# Mutations in a minibinder against a bacterial deaminase domain protein

The target was a bacterial CMP/dCMP-type deaminase domain-containing protein.

Target sequence: MNISWDQYFINIAKQVATKSKDPSSQVGCVIVTKDNRPVSFGYNGFVAGCDEHHMTLERPMKYHLVIHAEMNALLFAERNVRGHKFYCTHGPCENCLKHLMQAGVGEIIYDSPGIIKERGTPEQKDAIKRLLLAKNIICRNLNGKSYLEEIF

Starting binder sequence: SAAGRQRRKDDEFAERAIQLIDEVARDPASARYARRTKRAMQRLHAERDMQTLRALVGNAKFFVKVRLKEDPGNELLREKYEQFKEALEKYDQ

Predicted complex (target, then binder):
């Protein structure tokens, strides 16, 4: 069976997500070139190498301690991410979207609109709208539906 | 053939979307977005990236909706909103 490249890299992002220790939020990302060569991946987690007995995954403290999968993928990339494809298990929050856009990624493909659809505040959704309409970076699911269509 | 039918469906969608975004440019407050988005639609169509093109058209419809909230009496934008909606529904089946 020969699956599409989009589905293939989303499956890899899902496998990357399994390394996350957060029991309520397991997010995985993969960055690949337009010709499907690897660039980076990341999952949500604590600072690499930290002494984890000082950490907690309990709310609300975990939101101050856990680095998002998108940010880890960008930070650990040892190659230029500009113009490349960003695959994520979940649609980005407004903060991660800003950083992906500033880094110059070419497009964002996700599997699920994630927590933004379920629990995004009006301000978060409005920020995502403003960002995505200000540039032609595409944020979409596997079926070509845009992130804006899914969260609004 | 099934492949030929899909290529014609894709081409009809892309050509219609490009026509619609070109007309949106007649609204002065929309012109920068519309011209930029037209070029992106043309590029994605040439590349046969129909998943990404379909998503961009969805964003274009959303942009027109935002402009209509800012200018509720704009009949051009109201017409284009409905036409984008129809084009997407037809393409999605």
């Amino acid at each position: 069976m020969n699956i599409s490249w989009d589905q293939y890299f989303i499956n890899i992002a899902k496998q990357v997500a399994t390394k996350s220790k957060d029991p309520s939020s397991q997010v995985g990302c993969v960055i690949v070139t337009k010709d499907n060569r690897p660039v980076s991946f990341g999952y949500n987690g604590f600072v690499a190498g930290c002494d984890e007995h000082h950490m907690t995954l309990e709310r609300p403290m975990k939101y101050h301690l856990v680095i998002h999968a998108e940010m880890n993928a960008l930070l650990f990339a040892e190659r230029n991410v500009r113009g490349h494809k960003f695959y994520c298990t979940h649609g980005p929050c407004e903060n991660c979207l800003k950083h992906l856009m500033q880094a110059g990624v070419g497009e964002i493909i996700y599997d699920s609109p994630g927590i933004i659809k379920e629990r995004g505040t009006p301000e978060q959704k409005d920020a995502i709208k403003r960002l995505l309409l200000a540039k032609n970076i595409i944020c979409r699911n596997l079926n070509g539906k845009s992130y804006l269509e899914e969260i609004f | 053939s099934a492949a030929g039918r899909q290529r014609r469906k894709d081409d009809e969608f892309a050509e219609r979307a490009i026509q619609l975004i070109d007309e949106v440019a007649r609204d002065p407050a929309s012109a920068r977005y519309a011209r930029r988005t037209k070029r992106a639609m043309q590029r994605l169509h040439a590349e046969r990236d129909m998943q990404t093109l379909r998503a961009l058209v969805g964003n274009a419809k959303f942009f027109v909706k935002v402009r209509l909230k800012e200018d509720p009496g704009n009949e051009l934008l109201r017409e284009k909103y409905e036409q984008f909606k129809e084009a997407l529904e037809k393409y999605d089946q």

All structures and outcomes described here are predictions from a structural model, plausible but not verified by measurement.

## Helix 2, the adjoining loop and Arg54

Tyrosine in place of the binder's Ala40, with proline in place of Arg54, was predicted to impair binding. Tyr40 added packing against the target's Ile138, but Pro54 lost the salt bridge to target Glu149, and binder Thr37 lost its hydrogen bond to target Asn136. Proline, which lacks a backbone amide hydrogen, may also have strained helix 3. The starting design remained the parent.

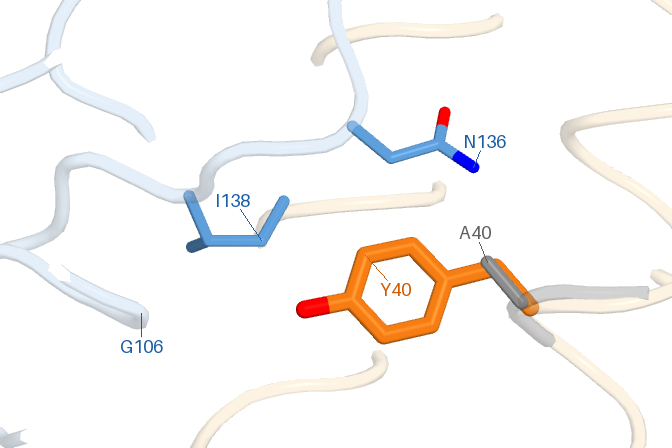
Tyrosine in place of Ala40 near target Asn136 and Ile138, with the old side chain gray, the new one orange and target residues blue. Dashes in these pictures mark polar contacts in a single prediction; some don't hold up in repeat predictions, and the text doesn't count them.

Glutamate in place of Ala29, with proline in place of Asp49, was predicted to improve binding. Position 29, in helix 2, made no lasting target contact before or after. Asp49, in the loop, had held a negative charge close to the target's Glu107. Proline removed that charge, and binder Thr52 now packed against Glu107, although it lost a hydrogen bond to target Arg140. Relief of repulsion was a likely explanation, but neither mutation was tested alone. This design became the parent.

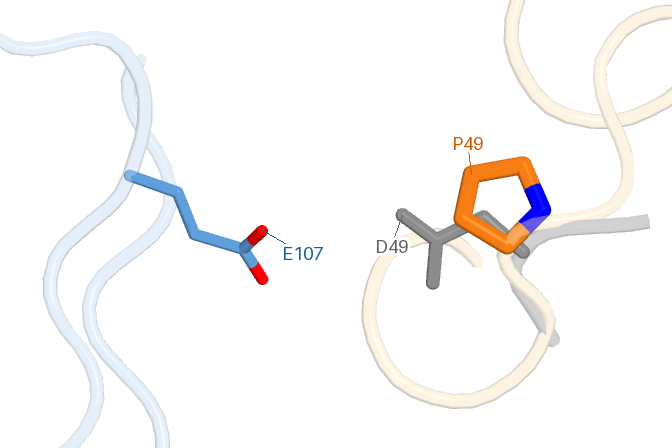
Proline in place of Asp49, with target Glu107.

A design with methionine in place of both Tyr33 and Arg36, and leucine in place of Phe63, scored below the new parent. Leu63 still lay against the target's Leu133, but Met33 lost the tyrosine's contact with it. Arg36 had formed hydrogen bonds to target Asn136 and the Leu133 backbone, which a methionine side chain cannot donate. Binder Thr37 and Ala40 also lost contact with Asn136, suggesting that helix 2 had loosened.

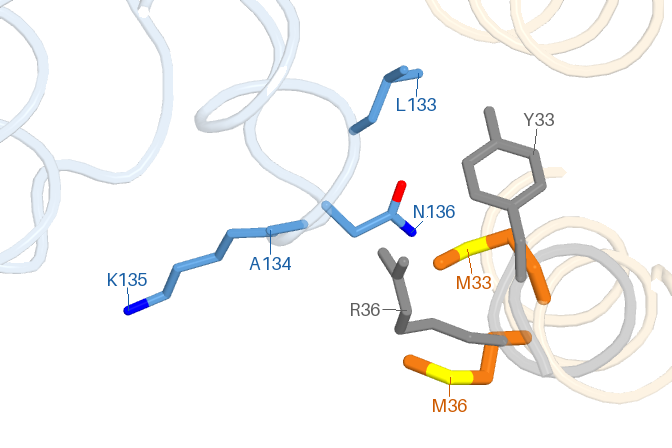
Methionine in place of Arg36 and Tyr33, with target Leu133 through Asn136.

Glutamate in place of Thr37 and leucine in place of Arg54 were together predicted to destabilize the complex. Glu37 preserved the hydrogen bond to target Asn136. Leu54 still rested on target Gly144 but could not pair with Glu149, and binder Gln51 lost its hydrogen bond to the Gly144 backbone. These polar losses plausibly contributed to the decline.

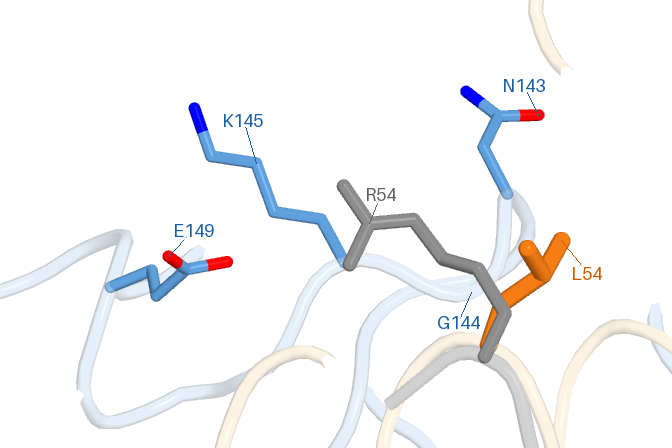
Leucine in place of Arg54, with target Gly144 and Glu149.

With tryptophan in place of both Arg54 and Phe63, the design was expected to be a weaker binder. Trp54 spread across the target's Asn143, Gly144 and Lys145, while Trp63 retained the contact with target Leu133. Broader packing on this polar loop apparently did not compensate for the missing salt bridge.

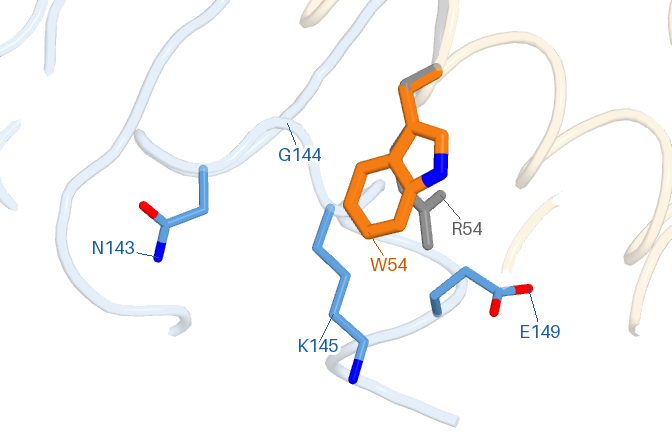
Tryptophan in place of Arg54, with target Asn143, Gly144, Lys145 and Glu149.

## The packing face of helix 3

Tryptophan in place of Thr52, with tyrosine in place of Ala55, was predicted to be strongly deleterious. The binder could no longer be placed reliably on the target. In the parent, Thr52 fitted against the target's Glu107 and Ile138, while Ala55 sat against Arg140 and Ser146, close enough for a backbone hydrogen bond with Gly144. There was probably too little room for two aromatic side chains.

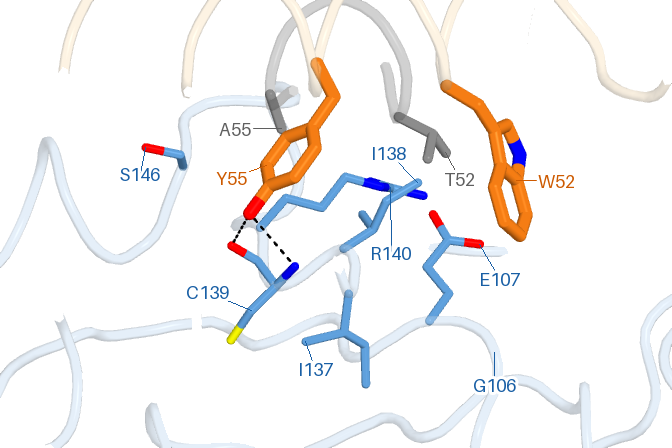
Tyrosine in place of Ala55 and tryptophan in place of Thr52, with target Glu107, Ile138, Arg140 and Ser146.

Lysine in place of Arg36, methionine in place of Arg54 and isoleucine in place of Phe62 were jointly predicted to impair binding. Lys36 kept the positive charge but lost the arginine's hydrogen bonds, only grazing target Asn136. Met54 gave up the salt bridge. Ile62 stayed on the target's Leu148 and exchanged Lys129 and Phe152 for Glu149. The lost arginine interactions offered a plausible cause, though the three effects could not be separated.

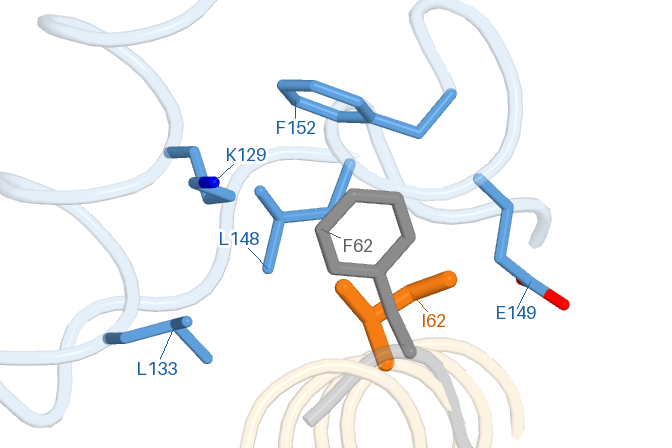
Isoleucine in place of Phe62, with target Lys129, Leu148, Glu149 and Phe152.

Serine in place of Thr52, with isoleucine in place of Leu56, was predicted to be about neutral. The serine hydroxyl kept the hydrogen bond to target Glu107 and added one to Arg140, while Ile56 touched target Asn136 as well as Ile138. Losses elsewhere, including the bond from binder Gln51 to target Gly144, may have offset these gains. Neither mutation was carried forward.

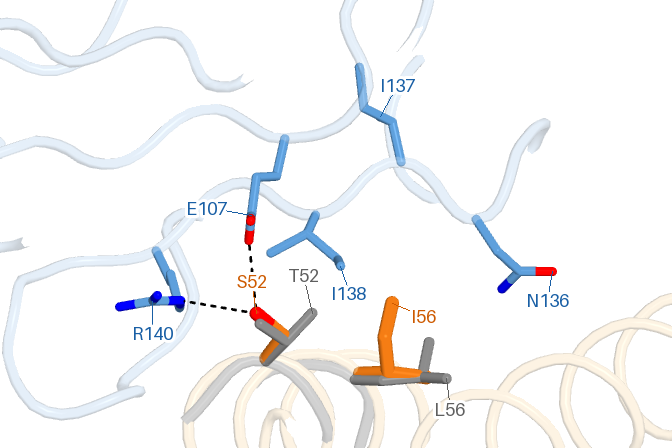
Serine in place of Thr52 and isoleucine in place of Leu56, with target Glu107, Asn136, Ile138 and Arg140.

Lysine in place of Arg16, valine in place of Ala40 and isoleucine in place of Phe62 were jointly predicted to stabilize the complex. Lys16, in helix 1, had no persistent target contact, and Val40 lay against target Asn136 as alanine had. Ile62 again packed against the target's Leu148 and Glu149, which also gained packing from binder Asn59 and Lys61, respectively. Binder Gln51 left target Gly144 and formed a hydrogen bond to Arg140. The smaller residue at 62 may have let helix 3 settle closer, but it had also appeared in a lower-scoring design and could not be credited alone. This design became the parent.

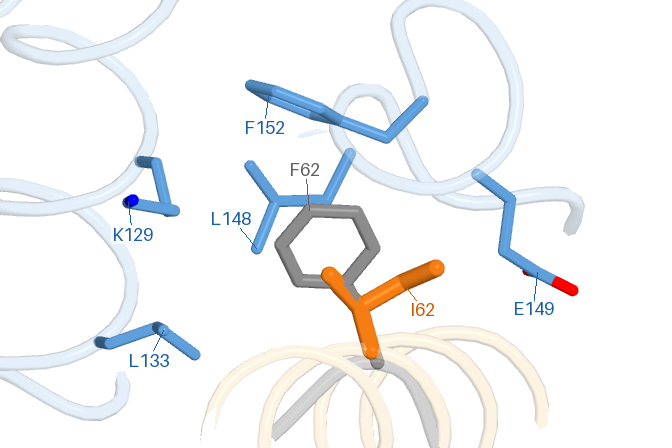
Isoleucine in place of Phe62, shown with target Lys129, Leu133, Leu148, Glu149 and Phe152.

A design carrying tyrosine in place of Arg54, and methionine in place of both Ala55 and Phe63, scored far below that parent. No dependable binding arrangement emerged, so the new contacts could not be assessed. Crowding at position 55 was again a reasonable inference, possibly compounded by removal of the charge at 54.

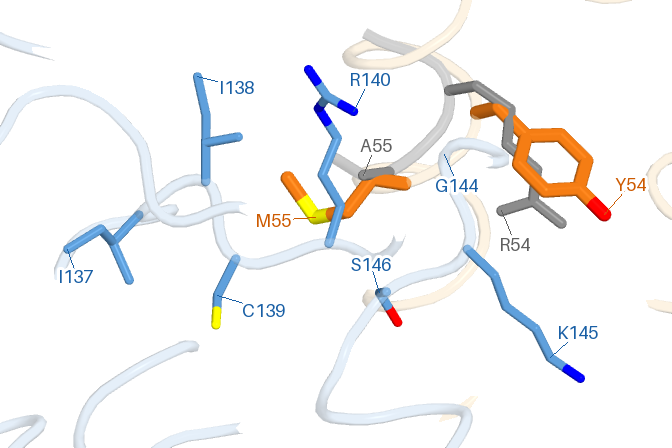
Methionine in place of Ala55 and tyrosine in place of Arg54, with target Arg140, Gly144 and Ser146.

Asparagine in place of Ala55, methionine in place of Leu56 and isoleucine in place of Phe63 were predicted to impair binding severely. Asn55 lost the backbone hydrogen bond with target Gly144 and instead contacted Ile138 and the Cys139 backbone. Residue 56 moved from target Ile138 to Asn136, which lost its hydrogen bonds to binder Arg36 and Thr37. The pattern suggested a displaced binder, perhaps because even asparagine was too large for the alanine's site.

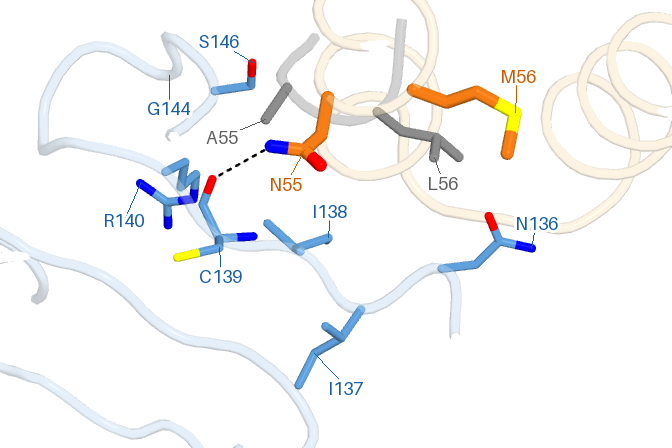
Asparagine in place of Ala55 and methionine in place of Leu56, with target Asn136, Ile138, Cys139 and Gly144.

## Around the target's Gly144 loop and Glu149

Serine in place of Arg54, with aspartate in place of Asn59, was predicted to be deleterious. Asp59 preserved both the hydrogen bond to target Ser146 and the packing against Leu148. Ser54 made only marginal contact with target Gly144 and none with Glu149, and binder Lys65 lost a hydrogen bond to the backbone of target Phe152. Both mutations also made helix 3 less positive, which probably suited Glu149 poorly.

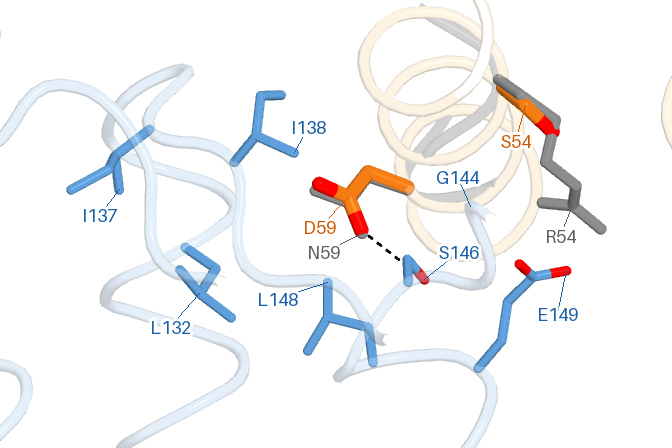
Aspartate in place of Asn59 and serine in place of Arg54, with target Gly144, Ser146, Leu148 and Glu149.

With arginine in place of Gln51 and glutamine in place of Leu88, the design scored about level with the parent. Arg51 formed a salt bridge with the target's Asp6 and packed along Asn143 and Gly144, while Gln88, in helix 4, hydrogen-bonded to target Glu149. However, Arg51 also put a positive charge beside target Arg140, where glutamine had made a hydrogen bond. These effects may have cancelled, and the parent was retained.

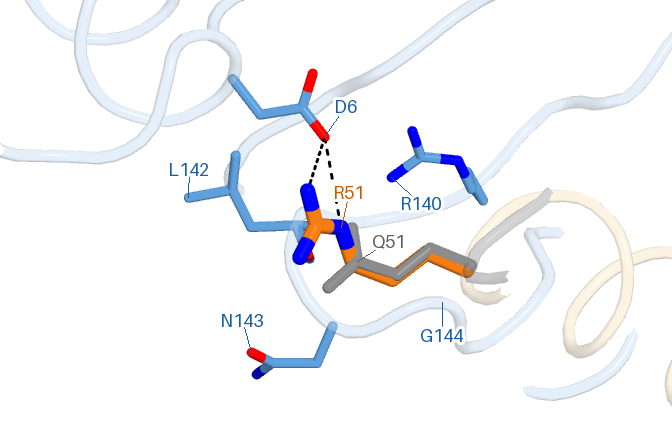
Arginine in place of Gln51, with target Asp6, Arg140, Asn143 and Gly144.

Glutamate in place of Gln51, alanine in place of Arg54 and tryptophan in place of Leu56 gave a design expected to be a weaker binder. Despite its complementary charge, Glu51 did not pair with target Arg140, and the glutamine's hydrogen bonds to that residue and the Leu142 backbone disappeared. Ala54 lost the salt bridge. Trp56 covered the target from Asn136 to Ile138, but the added packing apparently could not replace the polar contacts.

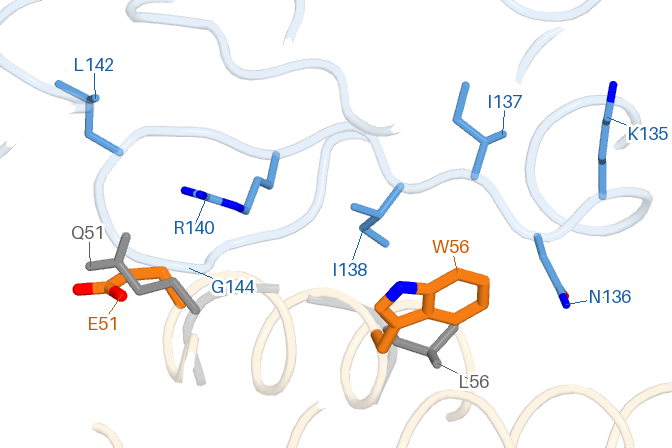
Glutamate in place of Gln51 and tryptophan in place of Leu56, with target Asn136, Ile138, Arg140 and Leu142.

Lysine in place of Arg36, tyrosine in place of Arg54 and glutamate in place of Lys61 were predicted to destabilize the complex greatly. In the parent, both Arg54 and Lys61 formed salt bridges with target Glu149. The mutations removed both and set a negative charge beside it, while Lys36 again failed to reproduce the arginine's hydrogen bonds. Simultaneous losses on two helices probably explained the size of the effect.

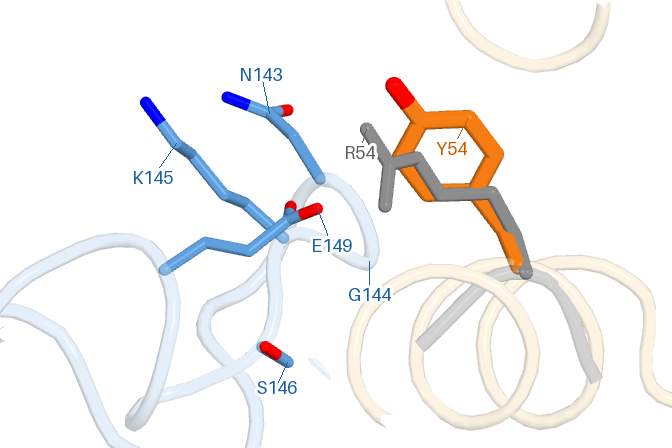
Tyrosine in place of Arg54, with target Gly144, Lys145 and Glu149.

Threonine in place of Gly58, with alanine in place of Ile62, was predicted to be highly deleterious. The binder's position on the target became uncertain. Gly58 had only brushed the target's Ser146 and Glu149, so a branched side chain there may have collided with them, while alanine was probably too short to reproduce the packing of Ile62 against target Leu148.

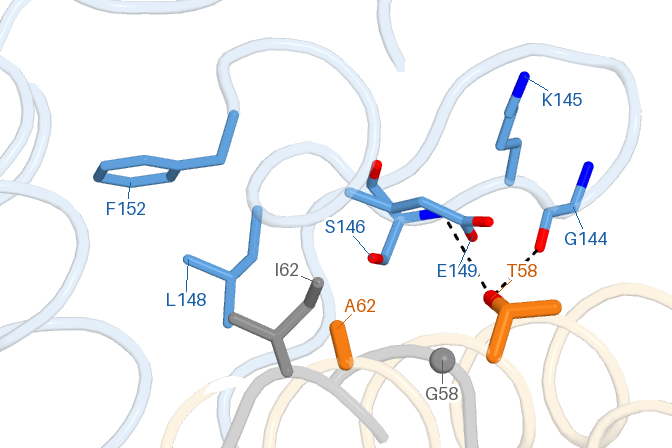
Alanine in place of Ile62 and threonine in place of Gly58, with target Ser146, Leu148 and Glu149.

## The interface as a whole

The best design scored far above the starting design, and its interface was predicted with confidence. It carried lysine in place of Arg16, glutamate in place of Ala29, valine in place of Ala40, proline in place of Asp49 and isoleucine in place of Phe62.

Final binder sequence: SAAGRQRRKDDEFAEKAIQLIDEVARDPESARYARRTKRVMQRLHAERPMQTLRALVGNAKIFVKVRLKEDPGNELLREKYEQFKEALEKYDQ

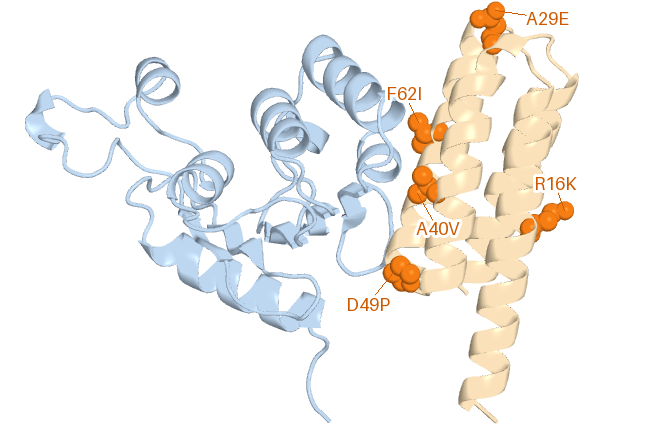
The final complex, with the target pale blue, the binder pale orange and the side chains that differ from the start as orange spheres.

Because mutations always came in groups, preferences at single positions remained inferences. On binder helix 2, the predictions favored Tyr33 against target Leu133, with arginine at 36 and a hydrogen-bonding residue at 37 engaging target Asn136. On helix 3, they favored a small hydroxyl side chain at 52 for target Glu107, an aliphatic one at 56 for Ile138, and hydrogen-bonding residues at 51 and 59 for the Leu142 backbone and Ser146. Hydrophobic residues at 62 and 63 covered the target's Leu148 and Leu133, and positive charges at 54 and 61 paired with its Glu149.

The predictions disfavored acidic residues at binder positions 49 and 61, next to the target's glutamates, and every design that replaced Arg36 or Arg54. Above all, they favored keeping Ala55 and Gly58 small where helix 3 met the target's loop: every design that enlarged either one scored far below its parent.